The surface covered by this nanobody centers on a short helix and the loop after it, in an archaeal Toprim domain-containing protein. All structures and binding outcomes below come from computation, not measurement.

Target: MDPKETLETLNEIMDEMDKASRIMPIIVEGLKDRMALRSLGINGHIIVLNDGDTILGTCEKLAREWSAVIIFTDWDQKGGELAHALMDAMRSMEISYDSEYRANISALVKKDVKDVEGLPSLMRRMRMLSGGGRAVF

Starting nanobody: DVQLQESGGGLVQAGGSLRLSCAASGSISSFFSVGWWRQAPGKEREFVARILDGVDTNLADSVKGRFTISIDSAENTLALQMNRLKPEDTAVYYCFAEDENQYWGQGTQVTVSS

Predicted starting complex, target first:
Amino acid sequence: MDPKETLETLNEIMDEMDKASRIMPIIVEGLKDRMALRSLGINGHIIVLNDGDTILGTCEKLAREWSAVIIFTDWDQKGGELAHALMDAMRSMEISYDSEYRANISALVKKDVKDVEGLPSLMRRMRMLSGGGRAVF
Amino acid sequence: DVQLQESGGGLVQAGGSLRLSCAASGSISSFFSVGWWRQAPGKEREFVARILDGVDTNLADSVKGRFTISIDSAENTLALQMNRLKPEDTAVYYCFAEDENQYWGQGTQVTVSS
């Protein structure tokens, strides 16, 4: 896969996700994931999951304030299981959610990074590989 | 417990300027992100501007070229310089800071009259 095309696609997804985050929160697993998204230009609402809450309790709290959410947990096994559990609970409670940003980014990066925290470093590396085009690099 | 205190709001004629300040109980430069949001009556709170890691600035499209965000290290404050104000800039402006937690100020009213 061409790093330049991958980076352009990632940047487009990040821009769209930033706009969406202005009206619906992005749900991440940890503090470092939120910091990573901020560094990538996501300026809207980002909520870090609370380890002390059940899945159902989390969904109930979100539904009180938000009509829809973006699920953006890590791409490792635990993050995927958490995403599915959140989606199942939200479907059963008829709460709207988006899981496509997570899926689309996962498809582009899952071989290189397993967590949201790792995205900034990966994208910097892709930028360097793309920007070194004086000759074949 | 971090406390954020806004000041500098008020009534101003369209085309005028205001400078908002936000003081924190701790060092303003210690936050990962500091910024401003605003909320007009009957609307959702919306992003205005922020500084990431003390250096990386971003402003909403609706205020670019008119507003400037900065940190005053000597005064330990976050500032929002608002120029060429329009009636649609009328809102309560909230200081926002973020580290392990997210903190909001109480808000300061900005009213722009035509």

Numbering is sequential along each chain, not by an antibody scheme. The target's helix presents hydrophobic Leu31 and Met35, positively charged Arg34 and Arg38, and Ser39, while its loop offers Asn43. The starting nanobody is our first working design.

## Trial 1: S33V/V55S

Neither Ser33 in the binder's CDR1 nor Val55 in CDR2 steadily touches the target. Against the working design, the variant wins on predicted affinity, and both swaps carry forward. Val33 now packs against the target's Arg38, whose hydrocarbon stem plausibly suits a nonpolar neighbor. Ser55 makes no steady contact, though its contribution is not isolated.

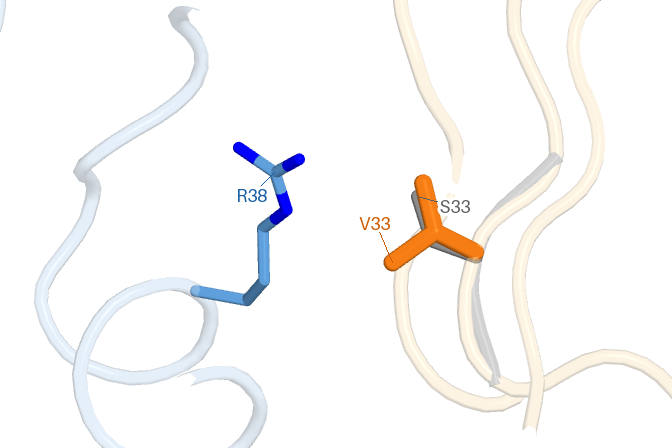
S33V beside target Arg38, with the old side chain gray, the new one orange and the target blue. Only one of the repeated predictions is pictured each time, with dashes for its possible hydrogen bonds; the text follows the consensus of the predictions, so the two can differ.

## Trial 2: V33D/Q102D

Val33 rests on the target's Arg38, while Gln102 in CDR3 leans on Arg34 and hydrogen-bonds to the Ile46 backbone. These swaps severely impair predicted binding. No reliable pose emerges. Acids near arginines look attractive, but these may sacrifice packing and a hydrogen bond.

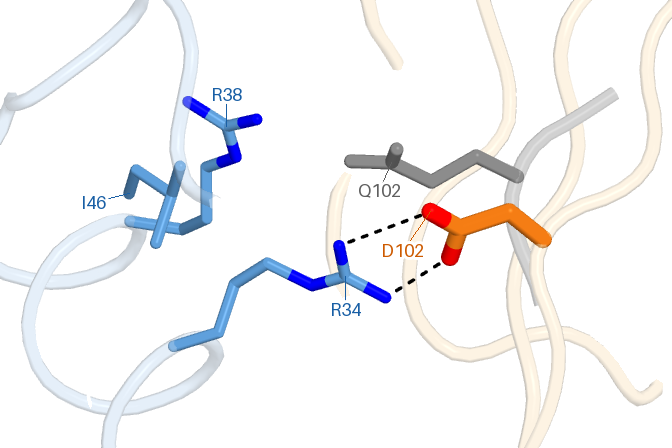
Q102D with target Arg34, Arg38 and Ile46.

## Trial 3: E100Y/Q102D

Glu100 in CDR3 lies against the target's Leu31, and Gln102 bridges Arg34 and Ile46. The pair is predicted to be strongly affinity-reducing. The binder shifts, with Tyr100 on the target's Met35 and Asp102 salt-bridged to Arg34. These contacts apparently cannot replace the earlier fit.

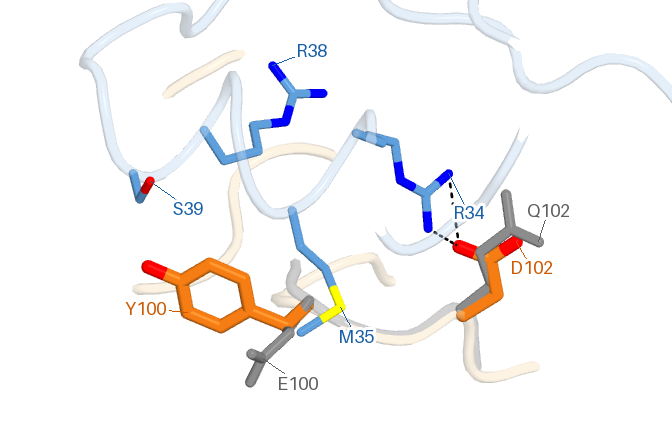
E100Y/Q102D near target Arg34, Met35 and Arg38, with the old binder laid onto the new pose.

## Trial 4: R50T/F96Q

Arg50 in CDR2 packs against and hydrogen-bonds to the target's Asn43, while Phe96 in CDR3 grazes Arg38. The variant loses heavily on predicted affinity. Thr50 only brushes Asn43, Gln96 has no steady partner, and the binder's Asn58 also loses its bond to Asn43. Threonine may be too short to hold this loop.

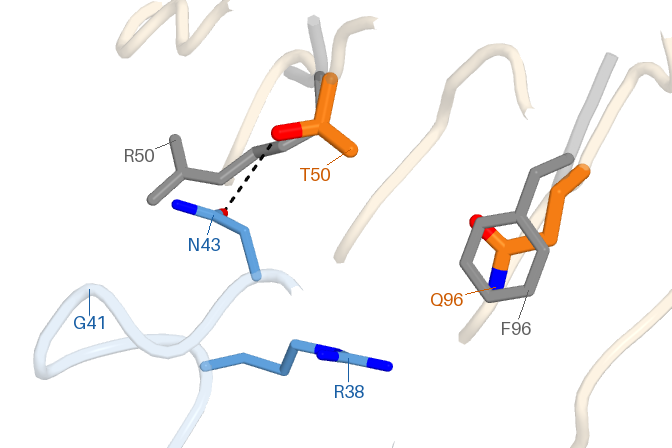
R50T/F96Q with target Arg38, Gly41 and Asn43.

## Trial 5: F96V/E98D

Phe96 skims the target's Arg38, and Glu98 in CDR3 forms salt bridges with both Arg34 and Arg38. The change sharply weakens modelled binding. The pose is unresolved. Aspartate keeps the charge but is one carbon shorter, perhaps too short for both arginines, although Val96 could also be responsible.

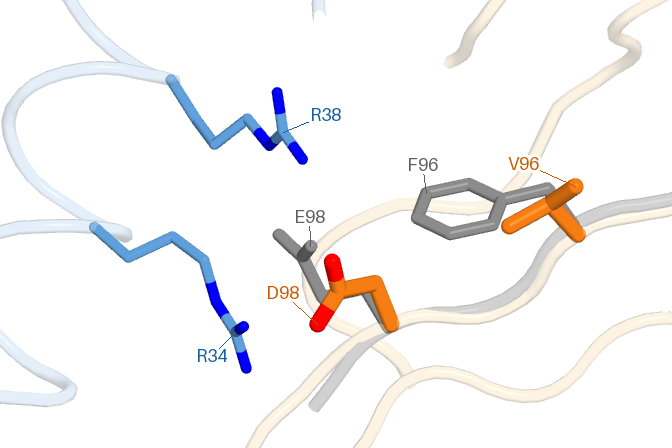
F96V/E98D laid onto the earlier pose, with target Arg34 and Arg38.

## Trial 6: E98Y/E100V

Glu98 pairs with the target's two helix arginines, and Glu100 touches Leu31. The prediction is a large loss of affinity. The model cannot place the binder with confidence, plausibly because two negative charges have gone from beside a positive patch.

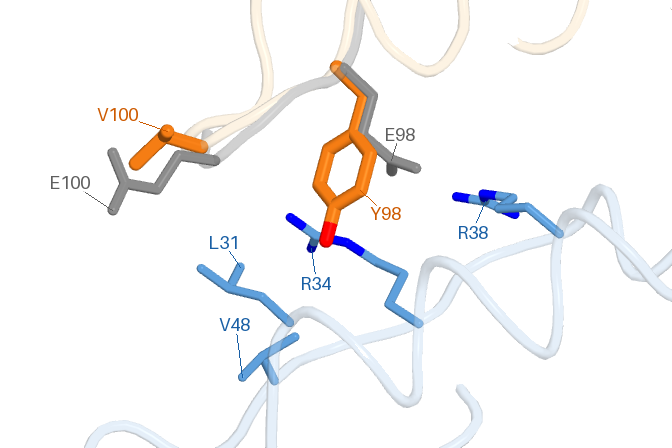
E98Y/E100V laid onto the earlier pose, with target Leu31, Arg34 and Arg38.

## Trial 7: V33L/N101P

Val33 sits against the target's Arg38, and Asn101 in CDR3 just reaches Arg34. The variant loses to the working design on predicted affinity. Leu33 and Pro101 make much the same contacts, which leaves the loss unexplained, though proline may constrain the loop.

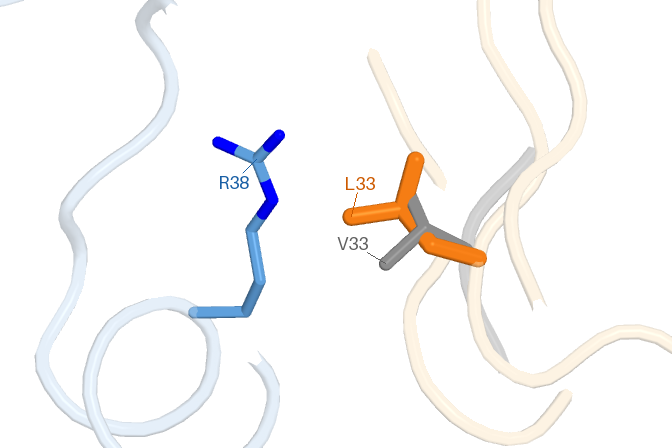
V33L beside target Arg38.

## Trial 8: F32Y/N101Y

Phe32 in CDR1 lies across the target's Met35 and Arg38, while Asn101 grazes Arg34. Together the swaps greatly impair predicted binding. With no dependable pose, we cannot tell whether the added hydroxyl at 32 or the bulk at 101 interferes.

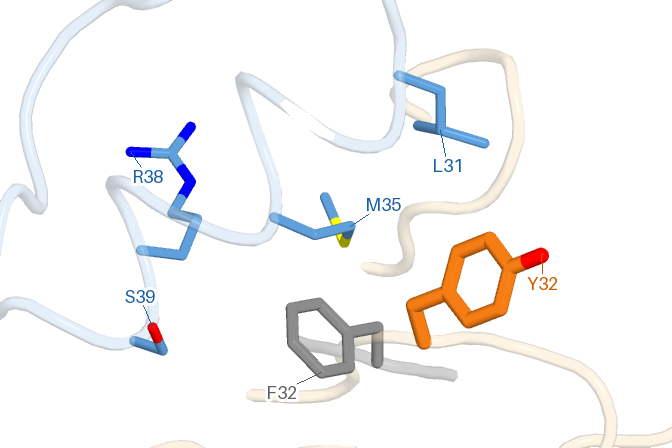
F32Y with target Leu31, Met35, Arg38 and Ser39.

## Trial 9: F32Y/R50S

Phe32 covers the target's Met35 and Arg38, and Arg50 holds Asn43. This combination is computed to be strongly affinity-reducing. No convincing pose is found. Like threonine earlier, Ser50 may lack the reach for the target's loop.

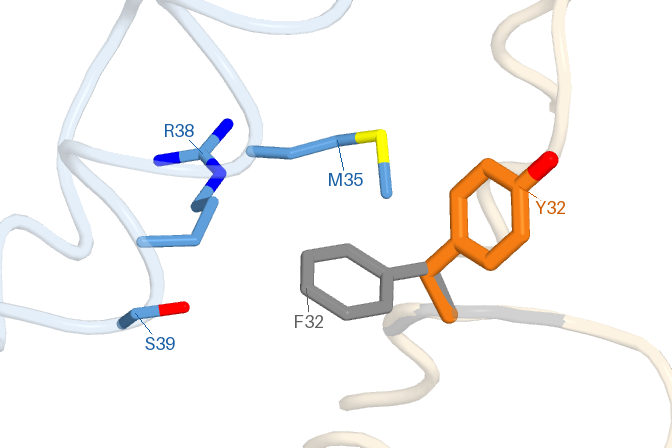
F32Y laid onto the earlier pose, with target Met35, Arg38 and Ser39.

## Trial 10: V33S/Q102E

Val33 contacts the target's Arg38, and Gln102 contacts Arg34 and the Ile46 backbone. The variant loses by a wide margin on predicted affinity. Its pose is uncertain. The starting design docks with Ser33, so suspicion falls on Glu102, which cannot donate a side-chain hydrogen bond as glutamine can.

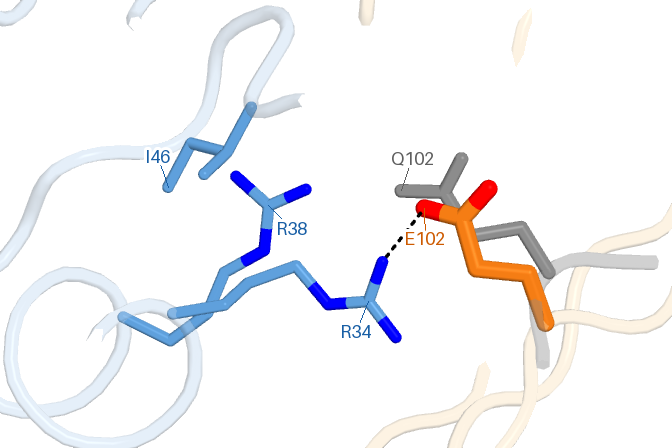
Q102E with target Arg34, Arg38 and Ile46.

## Trial 11: F32Y/N58S

Phe32 rests on the target's Met35 and Arg38, and Asn58 in CDR2 hydrogen-bonds to Asn43. The change boosts predicted binding, and both swaps join the working design. Tyr32 keeps the packing and adds a hydrogen bond to the Met35 backbone, while Ser58 still bonds to Asn43. The earlier losses with F32Y may therefore reflect its companion swaps.

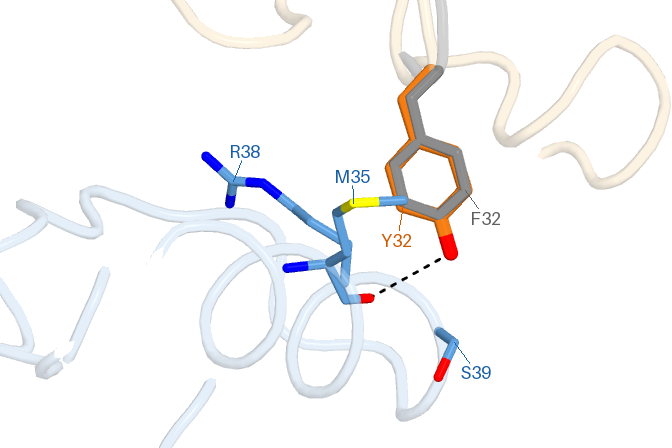
F32Y with target Met35, Arg38 and Ser39.

## Trial 12: R50G/D99N

Arg50 grips the target's Asn43, and Asp99 in CDR3 makes a backbone hydrogen bond with Arg34. The pair is predicted to reduce affinity greatly. In an altered pose, Gly50 only brushes the target's Met35 and Asn99 has no steady contact. Removing the side chain at 50 probably releases the loop.

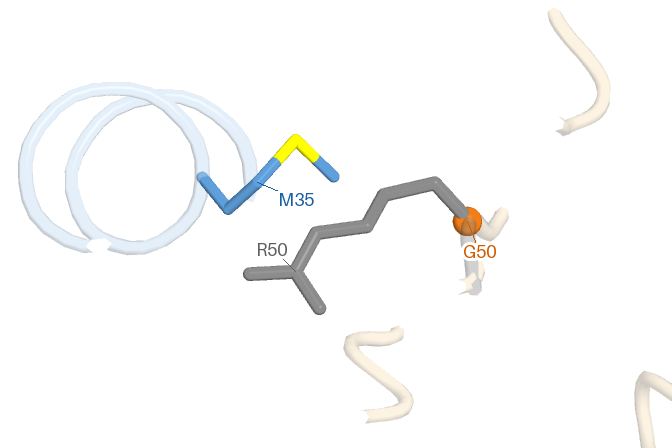
R50G near target Met35, with the old binder laid onto the new pose.

## Trial 13: Y32L/D99Q

Tyr32 covers the target's Met35 and Arg38 and bonds to the Met35 backbone, while Asp99 bonds to Arg34. The variant loses on predicted affinity. Leu32 keeps the packing, but Gln99 only skims the target's Leu31 and Arg34. Two lost hydrogen bonds may explain the decline.

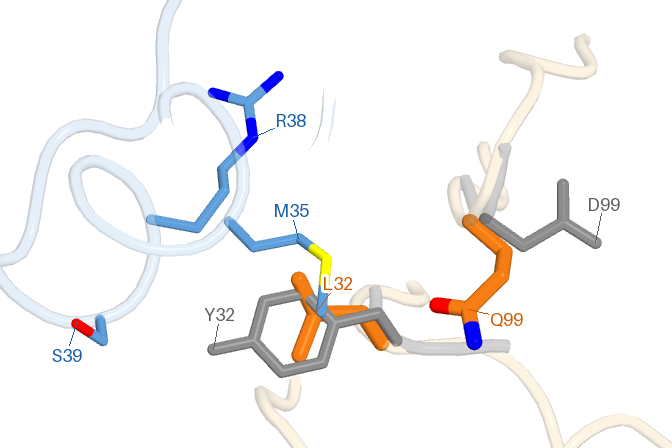
Y32L/D99Q with target Met35, Arg38 and Ser39.

## Trial 14: Y32F/L52W

Tyr32 lies on the target's Met35 and Arg38, and Leu52 in CDR2 fits against Arg38 and Ser39. These swaps badly impair modelled binding. No reliable pose remains. Earlier designs accommodate Phe32, so the likelier cause is bulky Trp52 crowding the helix.

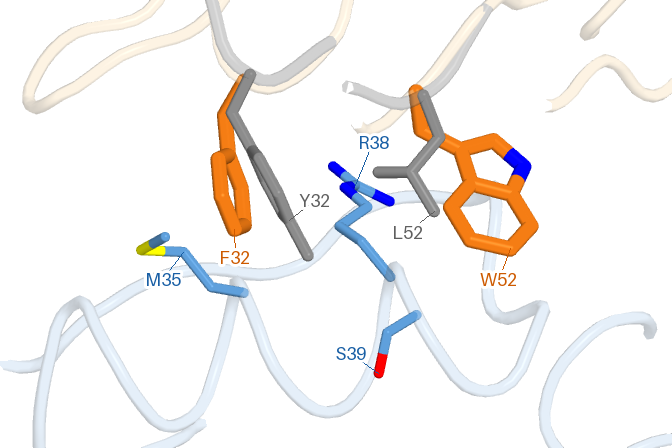
Y32F/L52W laid onto the earlier pose, with target Met35, Arg38 and Ser39.

## Trial 15: R50K/D99Y

Arg50 holds the target's Asn43, and Asp99 has its backbone bond with Arg34. The pair is predicted to be affinity-enhancing and enters the working design. Lys50 keeps the Asn43 contacts and adds a hydrogen bond to the target's Arg38 backbone. Tyr99 retains the Arg34 bond and covers the target's Leu31 and Met35, plausibly burying hydrophobic surface. Either swap could drive the gain.

The framework adjusts too: the binder's Trp37 leaves the target's Gly44 to pack on Asn43 and bond to its backbone, and the binder's Glu44 meets Ile23. Tyr32 loses its Met35 hydrogen bond and its Arg38 contact.

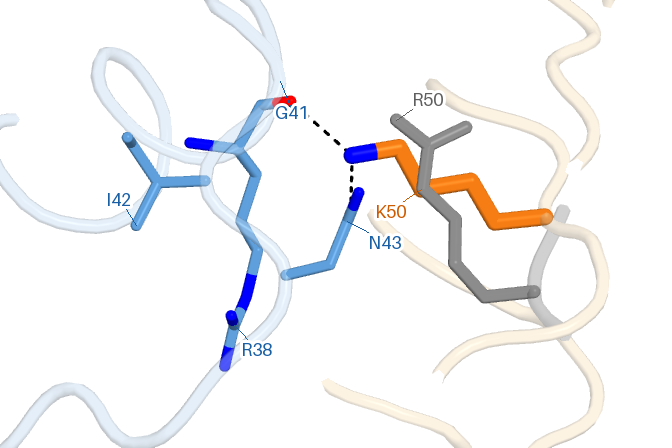
R50K with target Arg38, Gly41, Ile42 and Asn43.

## Trial 16: E98T/Y99F

Glu98 salt-bridges the target's Arg34 and Arg38, while Tyr99 covers Leu31 and Met35. The variant falls far behind on predicted affinity. Its pose is unresolved. Phenylalanine preserves the ring, making the lost charge at 98 the more likely cause.

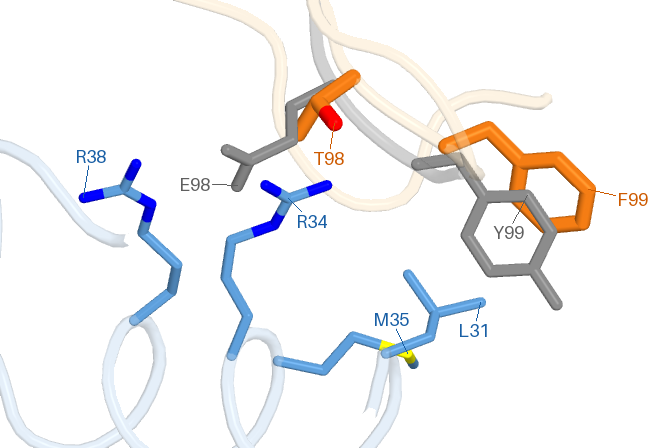
E98T/Y99F laid onto the earlier pose, with target Leu31, Arg34, Met35 and Arg38.

## Trial 17: Y32I/E98Y

Tyr32 packs against the target's Met35, and Glu98 engages both helix arginines. The change severely weakens predicted binding. The binder finds no dependable placement, as in every variant lacking Glu98, although Ile32 may contribute.

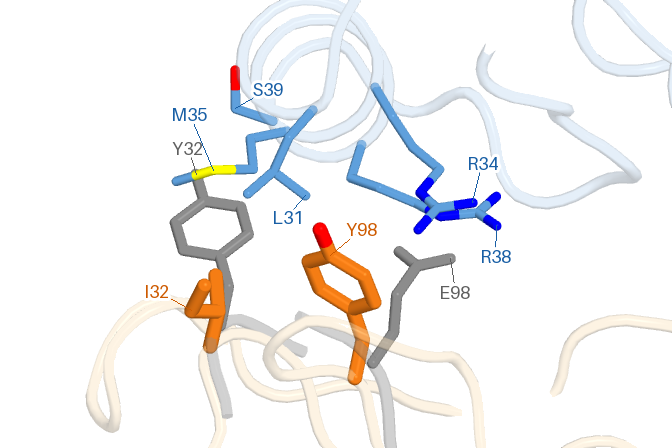
Y32I/E98Y laid onto the earlier pose, with target Arg34, Met35 and Arg38.

## What the target wants

The best design comes from trial 15 and carries F32Y/S33V/R50K/V55S/N58S/D99Y. Its modelled interface is confident, and it is predicted to bind far better than the start.

Final nanobody: DVQLQESGGGLVQAGGSLRLSCAASGSISSFYVVGWWRQAPGKEREFVAKILDGSDTSLADSVKGRFTISIDSAENTLALQMNRLKPEDTAVYYCFAEYENQYWGQGTQVTVSS

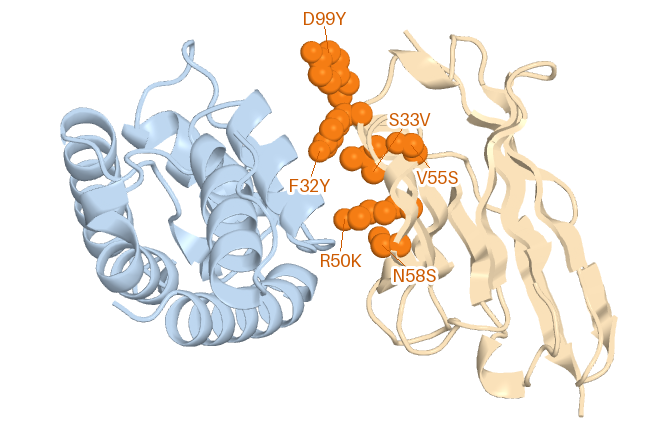
The final complex, with the target pale blue, the binder pale orange and changed side chains as orange spheres.

Because every trial pairs two swaps, lessons about single positions are inferences. The predictions favor glutamate at binder position 98, reaching the target's Arg34 and Arg38, and a long, positive side chain at 50 to hold Asn43, supported by framework Trp37 and Phe47. Along the target's helix, they favor tyrosines at binder positions 32 and 99 over the Leu31 and Met35 patch, compact Val33 and medium-sized Leu52 against Arg38, and Glu100 and neutral Gln102 beside Arg34.

The models argue against replacing Glu98, even with aspartate, putting a small residue at 50, or placing tryptophan at 52. They also disfavor acids at 33 and 102, suggesting that a nearby arginine rewards negative charge only where the geometry fits.